Client: A lone arginine sits on a loop of the target site, in a patch it shares with tyrosines, isoleucines and acidic residues. The target is an ASCH domain-containing protein from Tupanvirus, possibly just one domain of it.

Target sequence: MKIWEKSIQNPSETPWADWIICGKKIWEGRLYRDDWTNVRVGDIIIFKYDNNNKNFKVVVTDLKYFIDFGEAFNTLGMGLVPVEGISVEDVVTFYKKYYSEADTIKYGVVAVGVKLL

The starting design, a 67-residue minibinder: MSLRQRELVILRNELGEIDVEVGRLNGILVSEEVSEEDMREANRRLAELDGEFASIQERVDFLERNQ

Co-folded model of the target and the binder:
């Protein structure tokens, strides 16, 4: 079991942190690179947001891998992006704010199953 | 998207499934009502999964080095 510290974003349009905290989002999507290649089921992640003024802890419950965020959303649906009726194109656009298309092709995506502690 | 990348996605998902099953089996081992038979079977399965994980991880490592 390892403990990781990671940043998460919480903008008003896509409140990623709030969605995990309220239980609507059960999958956290990241590029499969750096520390994310070493995360295992049972590990703890401390997510920090709001300029590190807020945090929460999750346990890793599952790991699923995809070529890109479009495939991740097509498979995981509202558990990844809990917006009723959202298109896969809009989801991919949301993730382009954080990850370039080139990096996404290079690394692929890991969807980390999370449960609030 | 290359055939190598598609194989990597498949293999990584197999590793993830193994991790989930290992967690379930460890939960059995710490339960208050585990029988000796269930404990032996859980430990047998854990050893088997450890070997499968290692084998799949070796294939993943090979593919990652040869990208």
């Amino acid at each position: 079991m390892k403990i990781w510290e990671k940043s998460i974003q919480n903008p008003s349009e896509t409140p990623w942190a709030d969605w995990i905290i309220c239980g609507k989002k059960i999958w956290e999507g990241r590029l499969y690179r750096d520390d994310w290649t070493n995360v295992r089921v049972g590990d703890i992640i401390i997510f920090k947001y709001d300029n590190n003024n807020k945090n929460f802890k999750v346990v890793v419950t599952d790991l699923k891998y995809f070529i890109d965020f479009g495939e991740a959303f097509n498979t995981l649906g509202m558990g990844l992006v809990p917006v009723e009726g959202i298109s896969v194109e809009d989801v991919v656009t949301f993730y382009k704010k954080y990850y370039s298309e080139a990096d996404t092709i290079k690394y692929g995506v890991v969807a980390v199953g999370v449960k609030l502690l | 998207m290359s055939l190598r990348q598609r194989e990597l996605v498949i293999l990584r998902n197999e590793l993830g499934e193994i991790d989930v099953e290992v967690g379930r089996l460890n939960g059995i081992l710490v339960s208050e009502e585990v029988s000796e038979e269930d404990m032996r079977e859980a430990n047998r399965r854990l050893a088997e999964l450890d070997g499968e994980f290692a084998s799949i991880q070796e294939r993943v490592d090979f593919l990652e080095r040869n990208q």

How should I read the trials?

Consultant: Every structure and outcome here is computed rather than measured, so real binding may differ. Each mutation is made in the best design so far, the working design, and compared with it. At the outset, the binder has no reliable placement on the target.

Client: What does Gly51Ala do in the binder's second helix?

Consultant: It ranks about the same and is not kept. Alanine generally suits a helix better than glycine, but no benefit shows here, and the binder's placement stays uncertain.

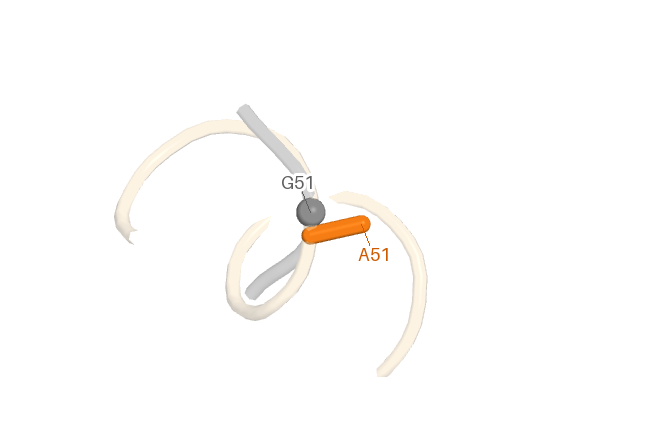
Gly51Ala, with no target residue near enough to draw; close-ups show the old side chain in gray, the new one in orange and target residues in blue. The close-ups each come from a single predicted structure, whose polar contacts are dashed; some don't hold up in repeat predictions, and the text doesn't count them.

Client: And Val9Trp, in the first helix?

Consultant: That is expected to hurt, so valine stays. Tryptophan is much bulkier, but neither version settles into a trustworthy complex, so I cannot point to a particular clash.

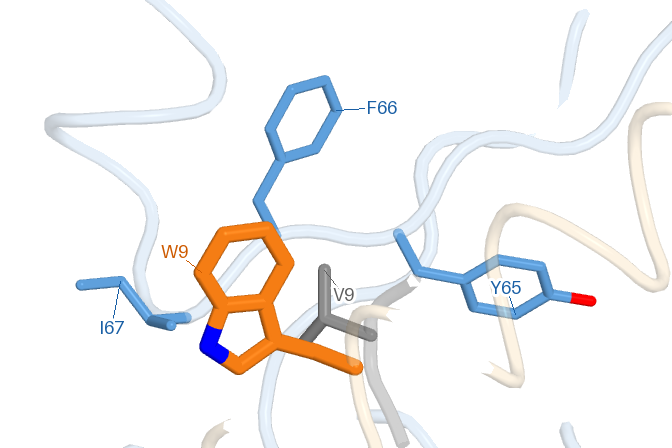
Binder mutation Val9Trp with target Tyr65, Phe66 and Ile67.

Client: What about Val9Asp at the same position?

Consultant: It also ranks lower and is dropped, again without dependable contacts to explain why. Since both a large aromatic and a small acid lose to valine, the position may prefer a compact, nonpolar side chain.

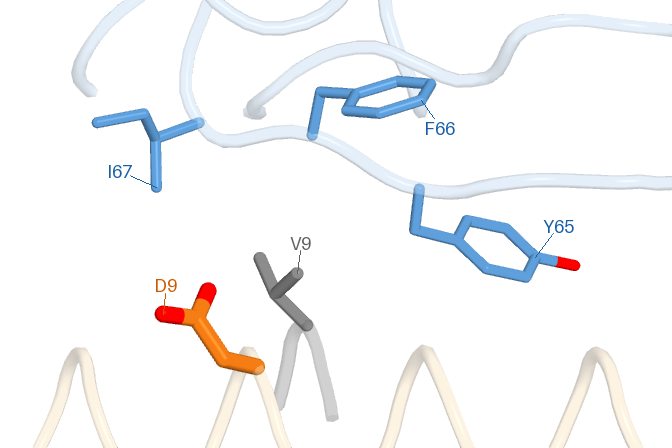
Val9Asp beside the target's Tyr65, Phe66 and Ile67.

Client: How does Arg12Gln fare, a turn further along?

Consultant: It is expected to hurt, and the binder keeps Arg12. Glutamine is shorter and lacks the positive charge. Either difference could matter, but the docking is too uncertain to say.

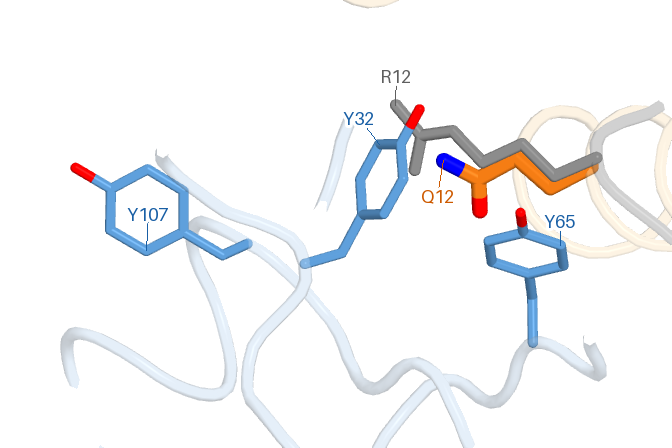
Arg12Gln with target residues Tyr32, Tyr65 and Tyr107.

Client: What happens with Gln5Arg, near the start of that helix?

Consultant: It is predicted to stabilize the complex and enters the working design. The binder now takes up a well-defined position. Its Arg5 hydrogen-bonds to the backbone of target Ile67 and Ile105 and rests against Ile105. Arginine's reach and hydrogen-bond donors plausibly let it tie into both a target loop and a target helix, anchoring this end of the binder.

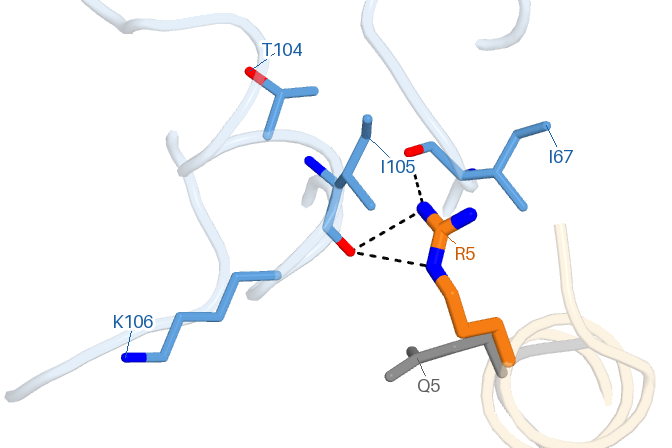
Gln5Arg among target Ile67, Thr104, Ile105 and Lys106.

Client: With Arg5 in place, what does Glu64Met do, late in the second helix?

Consultant: The ranking hardly moves, so glutamate stays. Binder Glu64 only grazes target Tyr32, and methionine makes no lasting contact. The position seems too peripheral for this swap of charged for nonpolar to matter.

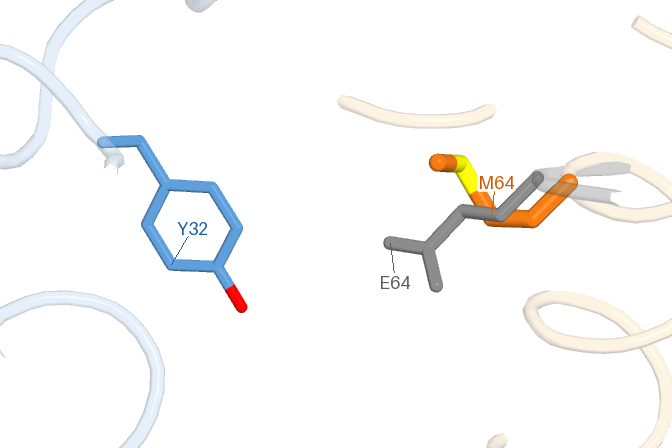
Glu64Met shown with the target's Tyr32.

Client: And Asp19Asn, in the first helix?

Consultant: It is predicted to destabilize the complex greatly and is rejected. Binder Asp19 forms a salt bridge with target Arg40, the loop arginine you mentioned, and lies against both Arg40 and Val41. With asparagine, the binder loses its defined placement. The two side chains are nearly the same shape, which suggests that the charge is what counts.

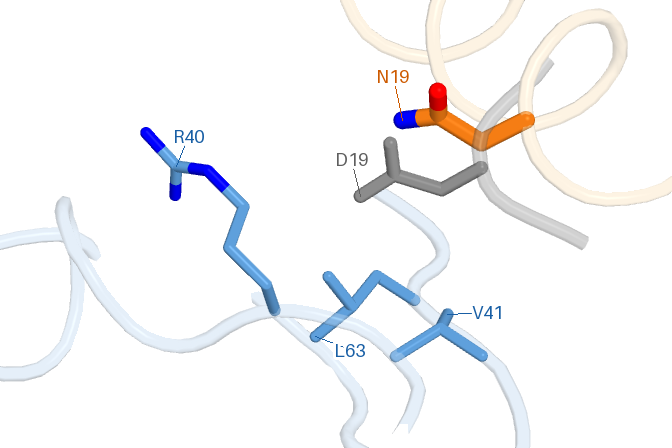
Asp19Asn with target Arg40, Val41 and Leu63.

Client: What about Val20Glu, next door?

Consultant: That ranks far lower, and valine is retained. Binder Val20 sits against Asp62 on a target strand, whereas the glutamate version has no reliable docking. Putting an acid beside an acid probably causes repulsion, on top of losing valine's packing.

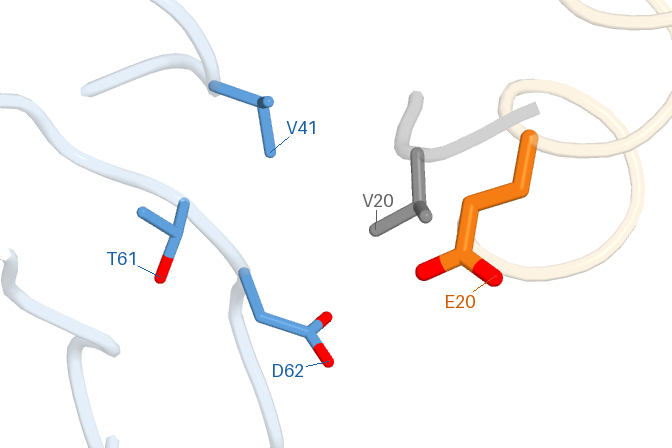
Val20Glu alongside target Val41, Thr61 and Asp62.

Client: How does Asp19Thr compare with the working design?

Consultant: It ranks lower and is set aside. Aspartate's salt bridge to target Arg40 and its contact with Val41 give way to an uncertain complex. Threonine can hydrogen-bond but is neutral, like asparagine, so this too fits a need for negative charge.

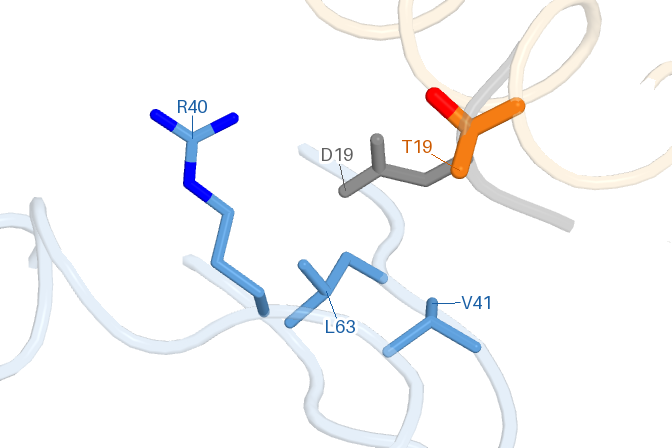
Asp19Thr near the target's Arg40, Val41 and Leu63.

Client: What does Phe53Tyr do in the second helix?

Consultant: It is expected to help and is carried forward with Arg5. Phenylalanine already leans on target Arg40. Tyrosine preserves that contact and adds a hydrogen bond to the same arginine. The likely advantage is a hydroxyl gained without giving up the aromatic ring.

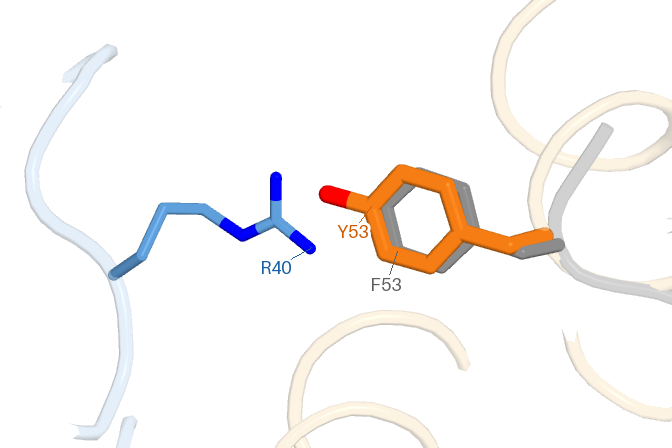
Phe53Tyr with target Arg40.

Client: And Val60Ile, further down that helix?

Consultant: It ranks higher and joins the working design. Neither residue has a persistent contact with the target, so the interface does not explain the gain. Isoleucine might favor the helix or fill space within the binder better, but that is conjecture.

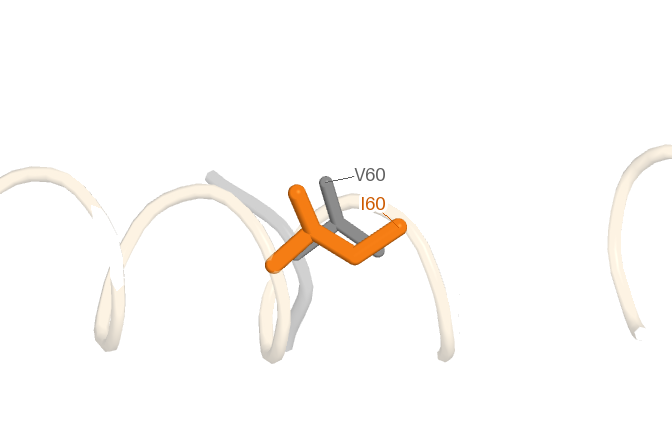
Val60Ile, with no target residue close enough to show.

Client: What comes of Ser35Thr, in the loop between the binder's helices?

Consultant: It is essentially neutral, and serine stays. Neither side chain engages the target consistently, so exchanging one small hydroxyl-bearing residue for another presumably changes little.

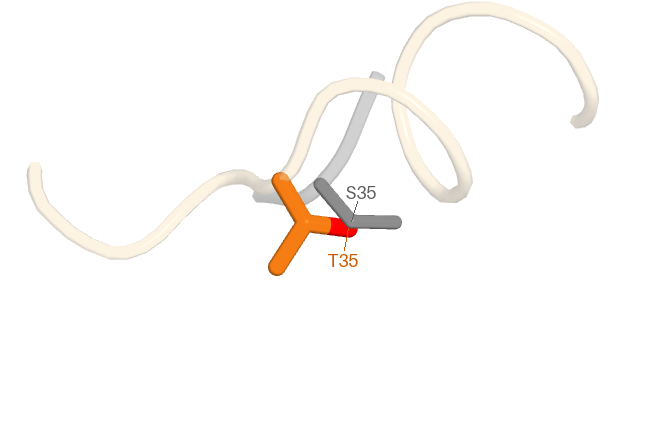
Ser35Thr, without any target residue in drawing range.

Client: What if Asp19Asn is made again, now that the binder carries Tyr53 and Ile60?

Consultant: It is again expected to hurt badly, so Asp19 remains. This time the complex stays defined, which makes the comparison more informative. Like aspartate in this working design, asparagine touches target Arg40 and Val41 and hydrogen-bonds to the Val41 backbone. What disappears is the salt bridge, along with the packing of binder Tyr53 against Arg40. I infer that the acid both attracts the arginine and holds it where the tyrosine can meet it.

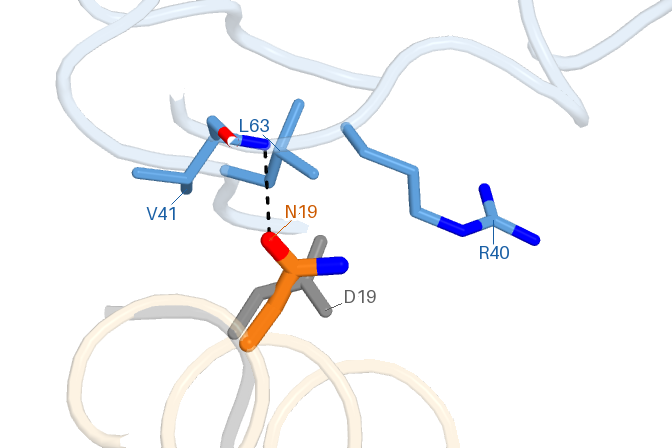
Asp19Asn, drawn with Arg40, Val41 and Leu63 of the target.

Client: How about Tyr53Gln?

Consultant: It is predicted to destabilize the complex severely, and tyrosine is kept. The ring lies against target Arg40, while glutamine only brushes it. Glutamine can form hydrogen bonds too, so polarity alone seems insufficient. Taken with the phenylalanine comparison, this suggests that the ring supplies the main contact and the hydroxyl refines it.

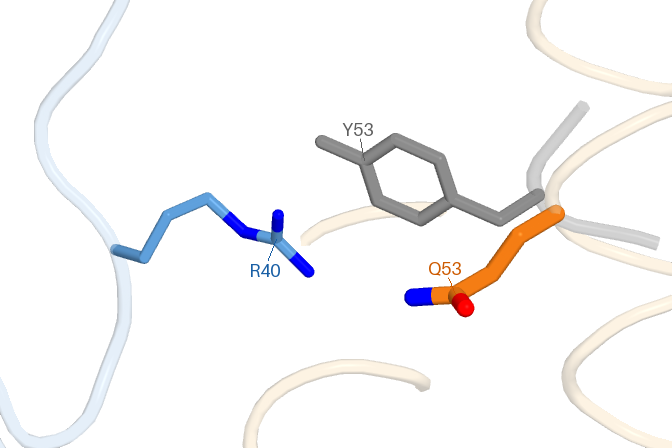
Tyr53Gln beside the target's Arg40.

Client: What does Gly23Ala do, back in the first helix?

Consultant: It ranks higher and becomes part of the working design. Glycine has no sustained contact with the target, and alanine just reaches target Val41. So faint a touch may not be the whole explanation, and alanine may also steady the helix a turn beyond binder Asp19. The same substitution made no clear difference at binder position 51 in the starting design, so context appears to matter.

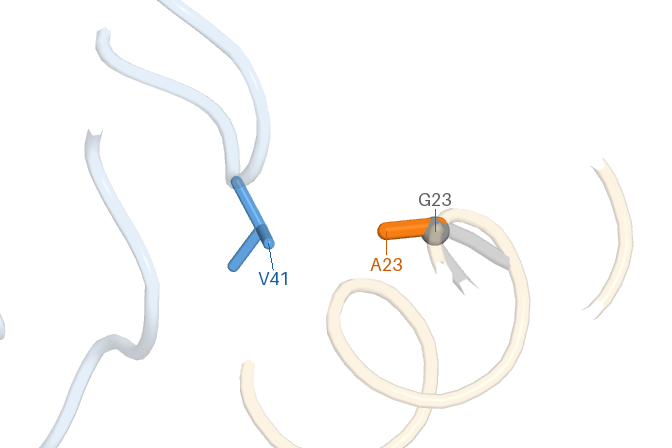
Gly23Ala with target Val41.

Client: And Arg12His?

Consultant: That is expected to hurt and is not adopted. Binder Arg12 nestles against target Tyr32 and Tyr65. Histidine contacts both and even adds a hydrogen bond to Tyr32, so an extra bond does not guarantee a better prediction. A long, positively charged side chain may suit these aromatic rings better than a shorter, mostly neutral one, which would also fit the earlier glutamine result.

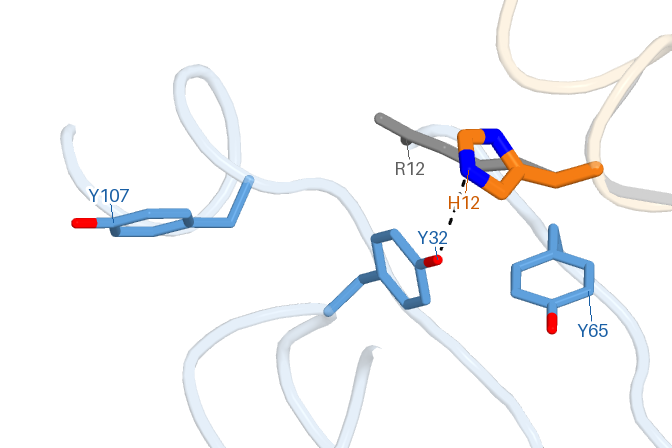
Arg12His among the target's Tyr32, Tyr65 and Tyr107.

Client: What happens with Arg12Glu?

Consultant: It ranks far lower, so arginine stays. In place of the packing against target Tyr32 and Tyr65, there is no dependable binding arrangement at all. Aromatic faces tend to attract cations rather than anions, and the losses with glutamine, histidine and glutamate are all consistent with a preference for positive charge here.

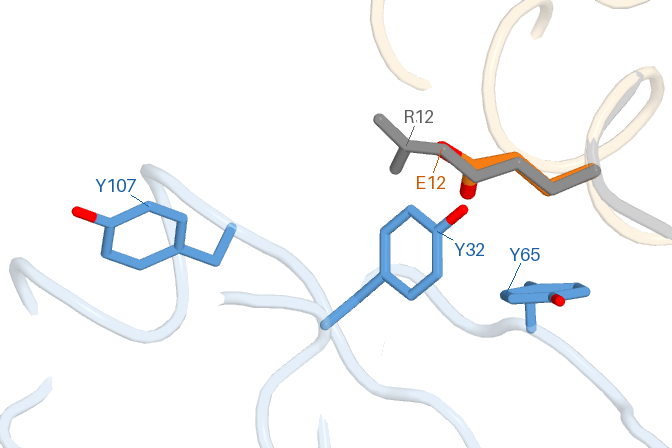
Arg12Glu shown with target Tyr32, Tyr65 and Tyr107.

Client: Which design comes out best overall?

Consultant: The one carrying Gln5Arg/Gly23Ala/Phe53Tyr/Val60Ile. It ranks far higher than the start, and its interface is predicted with confidence.

Its sequence is: MSLRRRELVILRNELGEIDVEVARLNGILVSEEVSEEDMREANRRLAELDGEYASIQERIDFLERNQ

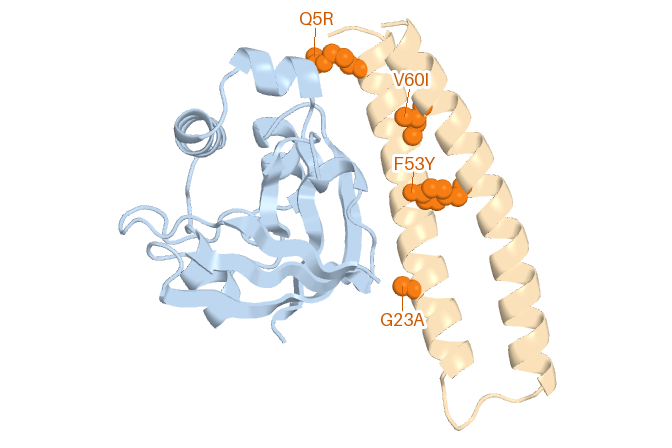
The whole final complex, with the target in pale blue, the binder in pale orange and the side chains that differ from the start as orange spheres.

Client: So what does this target want from a binder?

Consultant: The predictions favor a helix held at two separate patches. At one, binder Arg5 hydrogen-bonds to the backbone of target Ile67 and Ile105 and presses against both residues. Binder Met1 and Arg6 also touch Ile67, and Arg6 forms a salt bridge with target Glu71, though no trial tests those positions. At the other patch, target Arg40 is best met by an acid at binder position 19 and an aromatic ring from the second helix at 53, preferably tyrosine, which also hydrogen-bonds to it in the final design.

Between the patches, the predictions favor a compact nonpolar residue at binder position 9, where valine covers target Tyr65, Phe66 and Ile67, and arginine at 12 against target Tyr32 and Tyr65. Binder Asn13, also untested, hydrogen-bonds to the Tyr65 backbone. Valine suits binder position 20, opposite target Asp62. Alanine at 23 and isoleucine at 60 are preferred despite little or no target contact, perhaps because they support the binder's fold.

The changes expected to weaken binding are acids at binder positions 9, 12 or 20, tryptophan at 9, glutamine or histidine at 12, a neutral replacement for Asp19, and loss of the ring at 53.